# Varying a nanobody against Leptospira CutA

The target was the divalent-cation tolerance protein CutA from Leptospira.

Target sequence: MASEEILVFTTISDRDMAEEHISEMLEQGIIISGTIFPEVELVYLWEGKITVDTENKILLKTTADKYDAIETYIQKRHPYIAPEIIRMDVSFGSPAYKAFVADKIKKNS

Starting nanobody: QLQLVESGGGLVQAGGSMRLSCAASRNIRFYRVGWHRQAPGKQRELVAKISGKYIKYADSVKGRFTISRDNTKNTVYLQMNSLKVEDTAVYYCAAREQPYLPYYWGQGTQVTVSS

Predicted complex (target, then binder):
């Protein structure tokens, strides 16, 4: 089941670092692309109060066989104590796009 | 443990300017950092915050105050211009490493604006 398409989410407050991490993972061939959703608000309860933080949300496109390498990269390089690293499996995509993605991962390995 | 030390407070005439500094004991490039203030008899309120390139100000200080950061000095600044008597307060620096963690607070610095 290697080559199944997955998405990996992470966040970081520093956009330049987000760009650097995406570039390095591309150069290592462990992701196809990274999308930055800049300066998004995270809203949550903290100590009974509605709290708003600002993050850059990062979406990494890759395949299942690359997940461990991505997790290791982020754990090593990310400045947070407990960085967000969330995997989502892709259950369906258009056949032409899935073939394009599989070809690009293979060529960059 | 992160330690925050505010400085630059004091007495200033209305209409004057003052710059506060918040020196951190370690690199805070990735922290969200804010200035809060507490006037006598009032609750502590957010004045300005900075996270990466994101900056937000309280309405009462927009156009008069500027928050900035120098990561090479682990320091965050609050430039306060066109000061008013109602800006009189203890000003606190606060920093949070990431979401779902508590703030680190400084001890505060007094700002007194006289008419």
């Amino acid at each position: 089941m290697a080559s199944e398409e997955i998405l990996v989410f992470t966040t970081i407050s520093d956009r330049d670092m987000a760009e650097e991490h995406i570039s390095e993972m591309l150069e290592q061939g462990i992701i196809i692309s990274g999308t930055i959703f800049p300066e998004v608000e995270l809203v949550y309860l903290w100590e009974g109060k509605i709290t708003v933080d600002t993050e850059n949300k990062i979406l990494l496109k890759t395949t299942a066989d690359k997940y461990d390498a991505i997790e290791t990269y982020i754990q090593k390089r990310h400045p947070y104590i407990a960085p967000e690293i969330i995997r989502m499996d892709v259950s369906f995509g258009s056949p032409a796009y899935k073939a394009f993605v599989a070809d690009k991962i293979k060529k960059n390995s | 443990q992160l330690q925050l030390v505010e400085s630059g407070g004091g007495l200033v005439q209305a209409g004057g300017s003052m710059r506060l500094s918040c020196a951190a004991s370690r690199n805070i490039r990735f922290y969200r950092v804010g200035w809060h203030r507490q006037a006598p008899g009032k609750q502590r309120e957010l004045v300005a915050k900075i996270s990466g390139k994101y900056i937000k100000y309280a309405d009462s200080v927009k156009g008069r105050f500027t928050i900035s950061r120098d990561n090479t000095k682990n320091t965050v600044y609050l430039q306060m211009n066109s000061l008013k008597v109602e800006d009189t307060a203890v000003y606190y620096c606060a920093a949070r490493e990431q979401p779902y963690l508590p703030y680190y607070w400084g001890q505060g610095t007094q700002v007194t604006v006289s008419s």

The site on CutA combined strands carrying hydrophobic L42, Y44 and W46 and acidic D53 and E55 with loops around D14, E39 and Y80. The nanobody met it with all three of its binding loops, CDR1, CDR2 and CDR3. Residues are numbered sequentially along each chain, without an antibody numbering scheme.

All structures and binding effects here were computed rather than measured. Each round mutated the running best, initially the starting nanobody.

## Round 1: Q98E

In CDR3, Q98 lay against CutA's Y80 and A82 and hydrogen-bonded to the target backbone at I81 and A82. Glutamate here was predicted to be strongly deleterious. No reliable binding pose emerged. Glutamate has glutamine's shape, so the likely problem was its charge or its inability to donate hydrogen bonds.

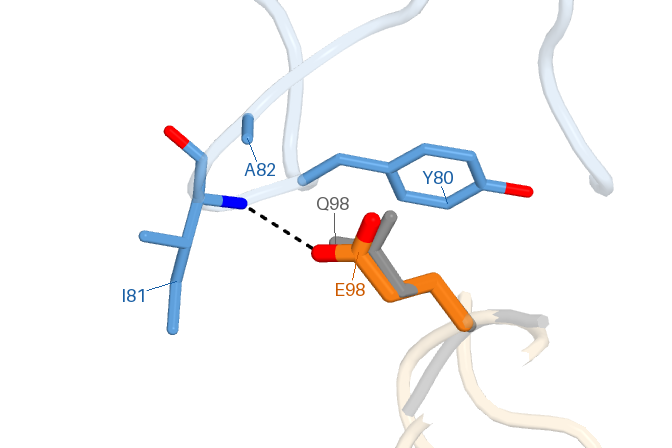
Q98E near CutA's Y80, I81 and A82, with the old side chain gray, the new one orange and target residues blue. These views use one predicted model apiece and draw its polar contacts as dashes; the text follows the consensus of the predictions, so the two can differ.

## Round 2: Y54R

CDR2's Y54 rested on the target's E39 and T54. The arginine variant was a poorer predicted binder and could not be placed with confidence. Despite the acidic neighbor, a positive charge apparently could not replace the ring's packing.

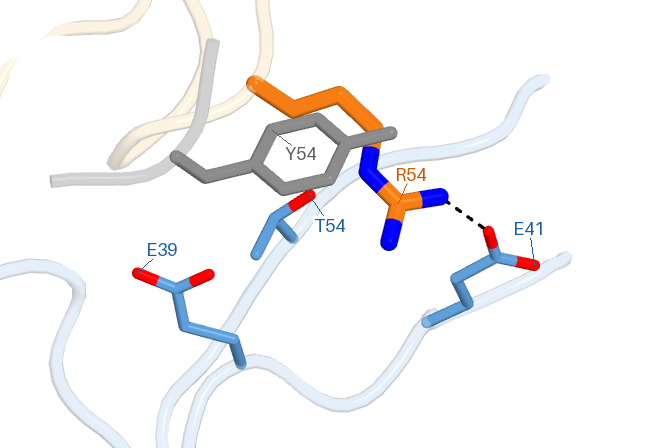
Y54R beside CutA's E39, E41 and T54.

## Round 3: L101K and P102V

In CDR3, L101 grazed CutA's W46 and I81, while P102 sat against that same tryptophan. Together, the mutations were expected to reduce affinity sharply. The pose became uncertain. Added charge near hydrophobic residues or lost proline rigidity could be responsible, but neither mutation was tried alone.

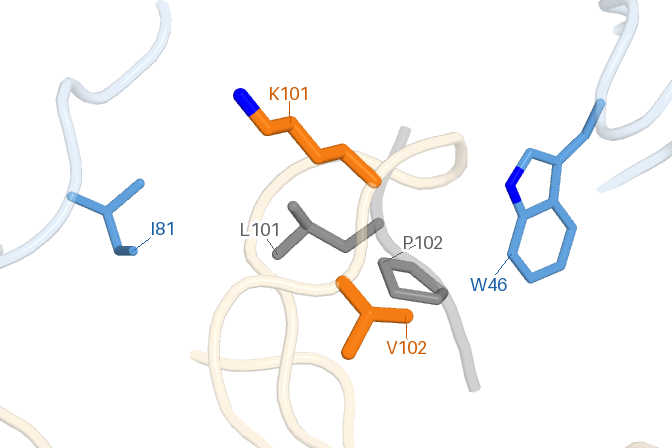
L101K and P102V with CutA's W46 and I81.

## Round 4: P99Y

The nanobody's P99 nestled among target residues L42, Y44, D53 and E55. Tyrosine was predicted to destabilize the complex severely. No dependable pose remained, perhaps because the large ring could not fit where proline had.

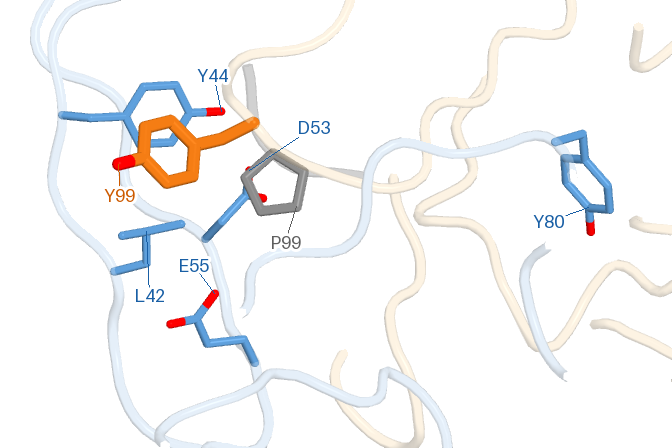
P99Y among CutA's L42, Y44, D53 and E55.

## Round 5: S51T

S51 in CDR2 only brushed CutA's S13 and T54. Threonine was expected to enhance affinity, and this variant became the running best. The new side chain packed against the target's T54, suggesting that its extra methyl group filled a small gap.

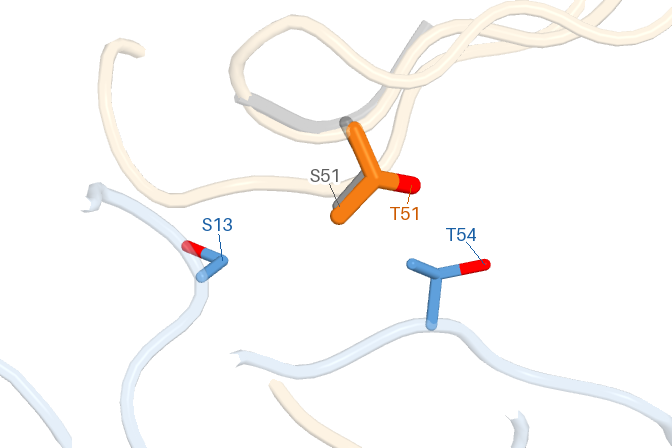
S51T next to CutA's S13 and T54.

## Round 6: R32Y

CDR1's R32 formed salt bridges with CutA's D53 and E55, plus hydrogen bonds to its Y80 and the backbone of T54. With tyrosine, the nanobody was expected to be a much weaker binder. Its placement was unresolved, but this acidic patch probably favored a long, positive side chain.

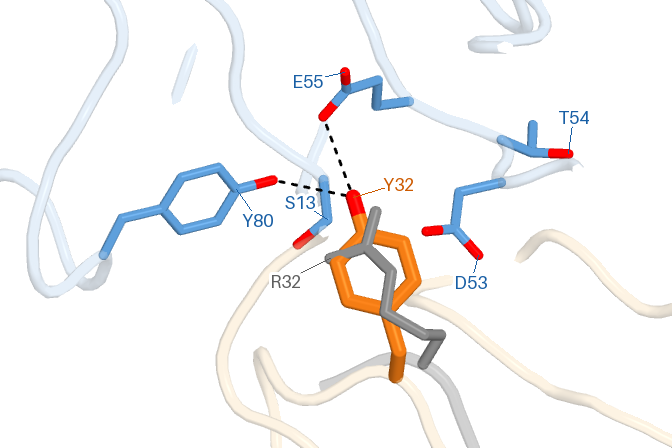
R32Y facing CutA's D53, T54, E55 and Y80.

## Round 7: F30V

F30 in CDR1 lay against the target's D14, M17 and P79, and its backbone hydrogen-bonded to CutA's S13. Valine was predicted to be deleterious. Of those contacts, only P79 remained. The nanobody also lost E97's packing on CutA's I81 and Y100's backbone hydrogen bond to CutA's Y44, so the ring may have helped seat the wider interface.

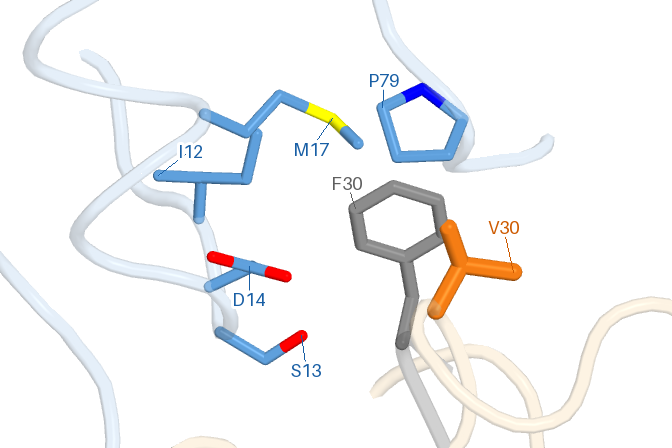
F30V with CutA's S13, D14, M17 and P79.

## Round 8: Q98T

In the running best, Q98 touched CutA's Y80 and bonded to the backbone of its I81 and A82. Threonine made a far poorer predicted binder, with no trustworthy pose. Although polar, it was probably too short to reach the same backbone groups.

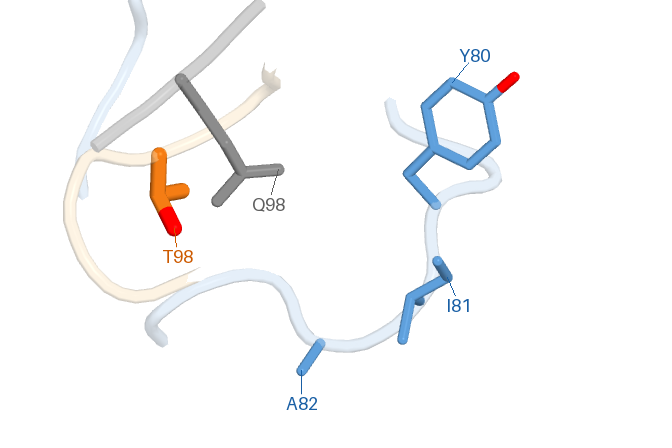
Q98T beside CutA's Y80, I81 and A82.

## Round 9: K53N

CDR2's K53 made only glancing contact with the target's D16 and E39. The mutation was predicted to be neutral and was not kept. Asparagine just skimmed CutA's E39, suggesting that this position contributed little despite the nearby acids.

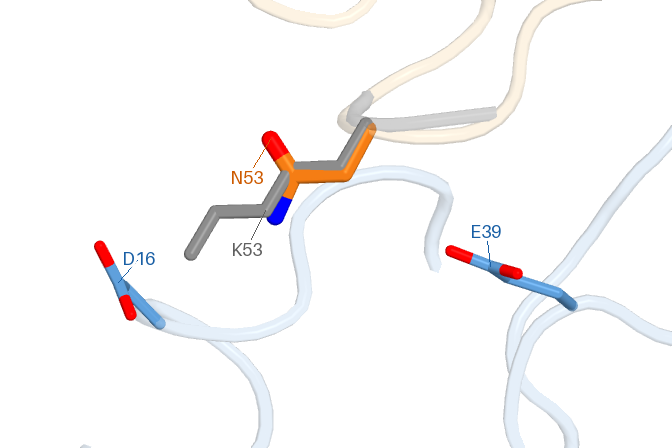
K53N near CutA's D16 and E39.

## Round 10: K49F

The nanobody's K49 hydrogen-bonded to the backbone of CutA's V52. Phenylalanine was expected to reduce affinity. The ring hardly reached that valine, and apparently offered too little packing to repay the lost bond.

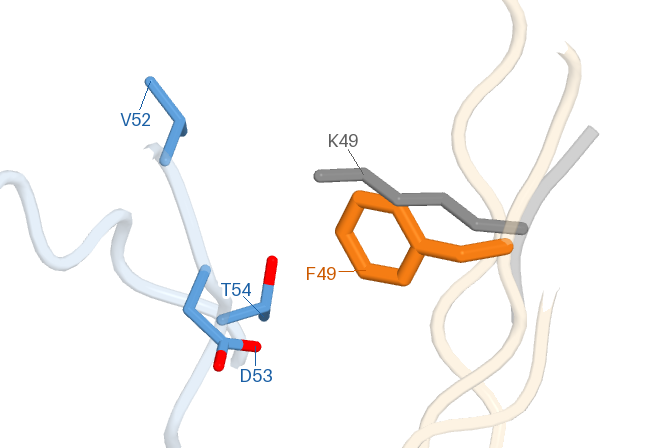
K49F alongside CutA's V52, D53 and T54.

## Round 11: Q98A

This mutation removed the amide through which the nanobody's Q98 bonded to the target backbone at I81 and A82. A much weaker binder was expected, and no convincing pose was found. Taken with glutamate and threonine, alanine suggested that the position needed both glutamine's reach and its neutral amide.

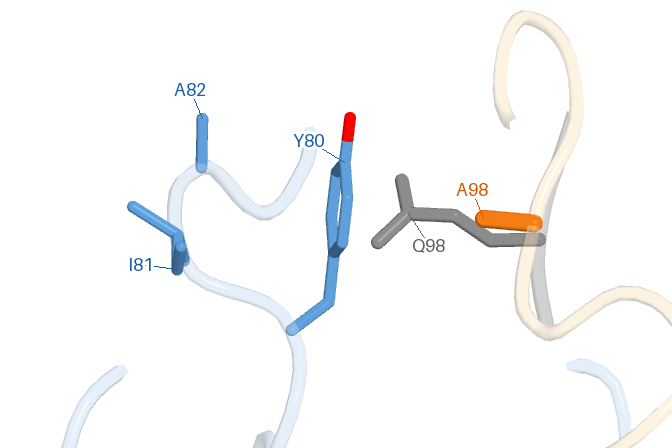
Q98A with CutA's Y80, I81 and A82.

## Round 12: G52Y

Lacking a side chain, CDR2's G52 scarcely touched CutA's S13. Tyrosine was predicted to stabilize the complex and joined S51T in the running best.

The ring lay along the target's D14, R15 and D16, with a hydrogen bond to D16. Nearby, the nanobody's Y54 gained packing and a hydrogen bond with CutA's N56, and its K56 formed a salt bridge with CutA's E41. The tyrosine probably both covered unused surface and helped settle CDR2.

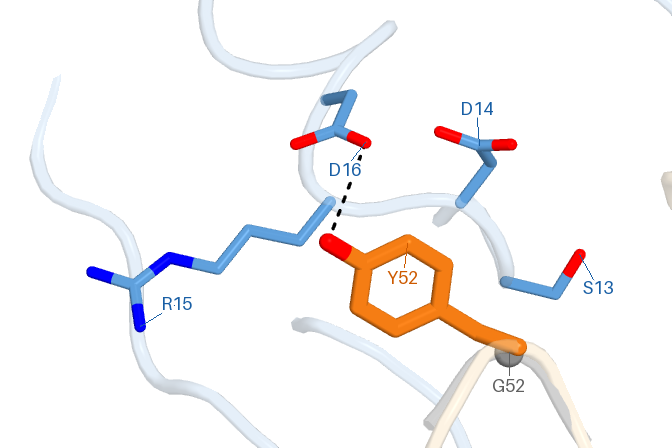
G52Y beside CutA's S13, D14, R15 and D16.

## Round 13: R29K

R29 in CDR1 formed a salt bridge with the target's D14. Lysine was predicted to be strongly deleterious. It retained only marginal contact with that aspartate, although the nanobody's R96 gained a hydrogen bond to CutA's Y44 and its P99 gained packing on CutA's Y80. Charge alone seemed insufficient without arginine's longer, forked tip.

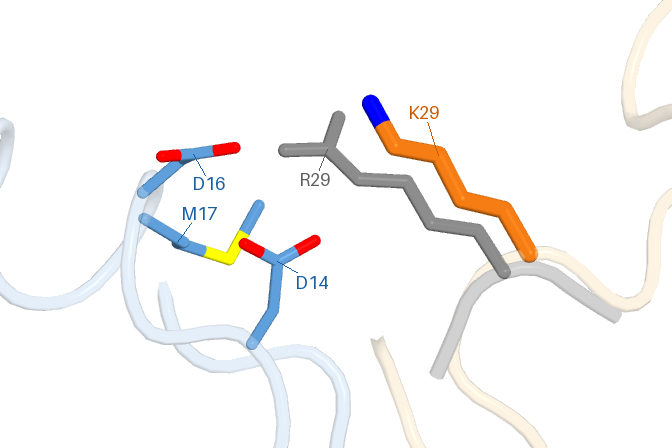
R29K near CutA's D14, D16 and M17.

## Round 14: R96K and E97L

In CDR3, R96 formed a salt bridge with CutA's D53, and E97 leaned on CutA's I81. The double mutant was expected to be a much stronger binder and became the running best.

K96 kept the salt bridge and added a hydrogen bond to the target's Y44, while L97 packed against the target's Y80 and I81. The nanobody's R32 lost its salt bridge to CutA's D53. Leucine plausibly suited the hydrophobic surface better than glutamate, but the two mutations' contributions could not be separated.

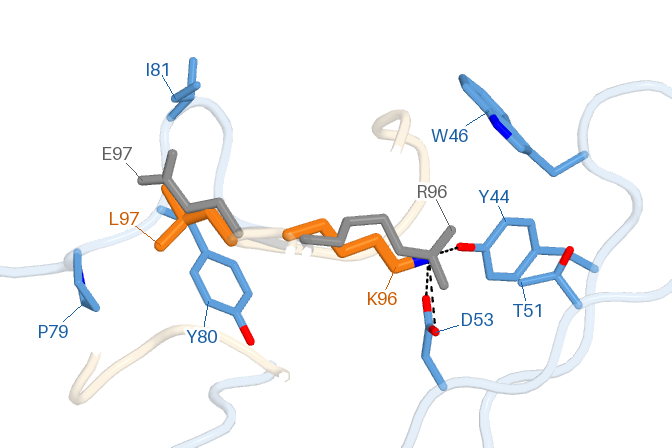
R96K and E97L among CutA's Y44, D53, Y80 and I81.

## Round 15: F30L

The nanobody's F30 still covered CutA's D14, M17 and P79 and bonded through its backbone to CutA's S13. Leucine gave a poorer predicted binder. It kept the packing but lost the hydrogen bond, while the nanobody's P99 gained contact with the target's Y80. Valine had lost that bond too, suggesting that phenylalanine held the backbone in position.

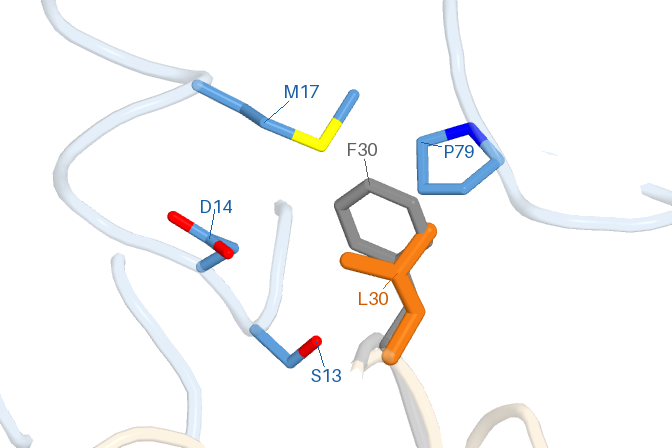
F30L next to CutA's S13, D14, M17 and P79.

## Round 16: R29Y

Tyrosine replaced the CDR1 arginine paired with CutA's D14. The mutation was predicted to destabilize the complex. Y29 packed against the aspartate and hydrogen-bonded to it, apparently an incomplete substitute for the salt bridge.

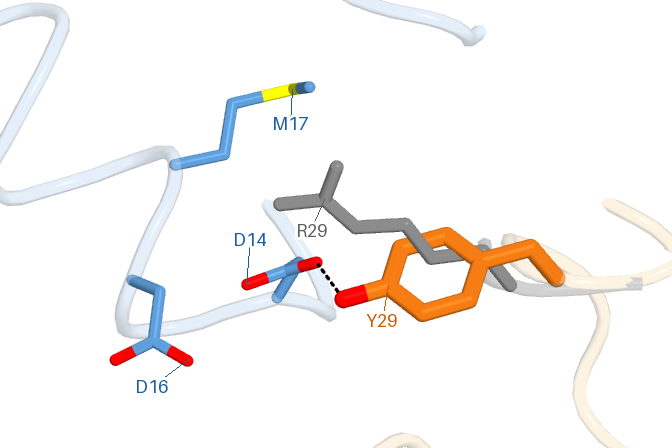
R29Y with CutA's D14, D16 and M17.

## Round 17: R32T

The nanobody's R32 now rested on CutA's D53, bonded to its T54 backbone and formed a salt bridge with its E55. Threonine was expected to reduce affinity greatly. It merely grazed the target's S13. Like tyrosine, it lacked the charged tip that these acidic residues seemed to need.

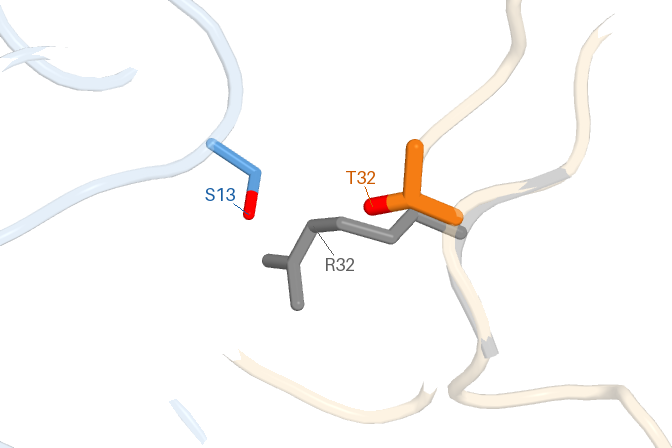
R32T near CutA's S13, with the old nanobody laid onto the new pose.

## Round 18: R29A

Alanine removed the charged group linking the nanobody's R29 to CutA's D14. This variant was expected to be a weaker binder. A29 made no consistent target contact, and packing on CutA's W46 passed from the nanobody's P102 to Y100. The missing salt bridge probably mattered in every substitution here, but the contacts did not explain why lysine, on an earlier running best, cost more.

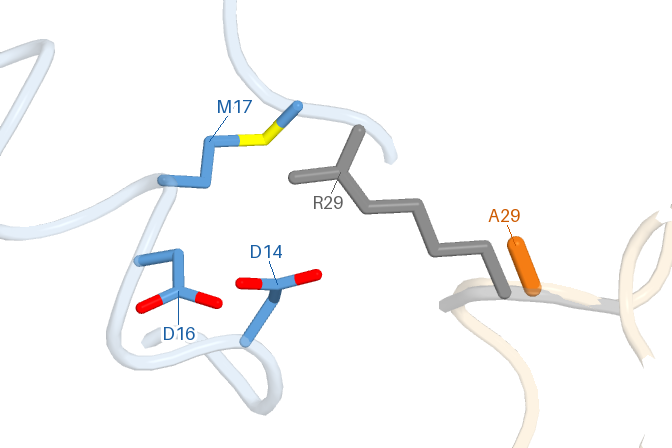
R29A beside CutA's D14, D16 and M17.

## The overall best design

The best design carried S51T, G52Y, R96K and E97L. It was a far better predicted binder than the start, with a confidently modelled interface.

Final nanobody: QLQLVESGGGLVQAGGSMRLSCAASRNIRFYRVGWHRQAPGKQRELVAKITYKYIKYADSVKGRFTISRDNTKNTVYLQMNSLKVEDTAVYYCAAKLQPYLPYYWGQGTQVTVSS

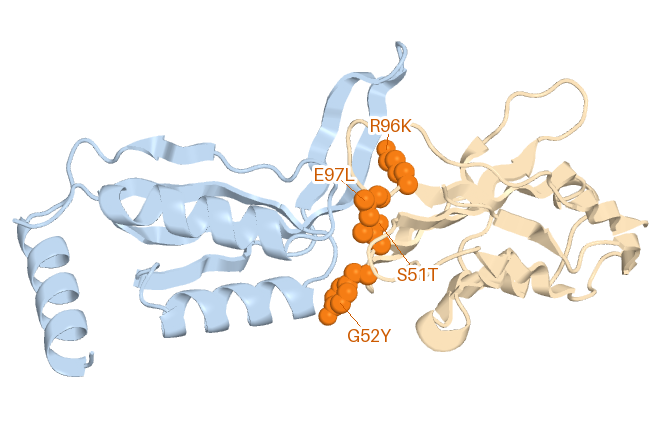
The final complex, with CutA pale blue, the nanobody pale orange and side chains that differ from the start as orange spheres.

## What CutA wants from a binder

In CDR1, the predictions favored arginine at 29 and 32, paired with CutA's D14 and E55, and phenylalanine at 30 over its M17 and P79. In CDR2, they favored lysine at 49 to reach the target backbone, threonine at 51 for close packing, and tyrosines at 52 and 54 that both packed and hydrogen-bonded. Position 53 tolerated asparagine.

In CDR3, they favored glutamine at 98 for the backbone of CutA's I81 and A82, and compact proline at 99 against its strands. Lysine at 96 and leucine at 97 were favored as a pair, while the nanobody's Y100 and P102 covered the target's L42, Y44 and W46.

The predictions argued against shortening or charging Q98, putting a bulky ring at 99, combining L101K with P102V, and trading the CDR1 arginines or K49 for aromatics. Even conservative swaps such as R29K and F30L were expected to reduce affinity, probably because these contacts depended on shape as well as chemistry.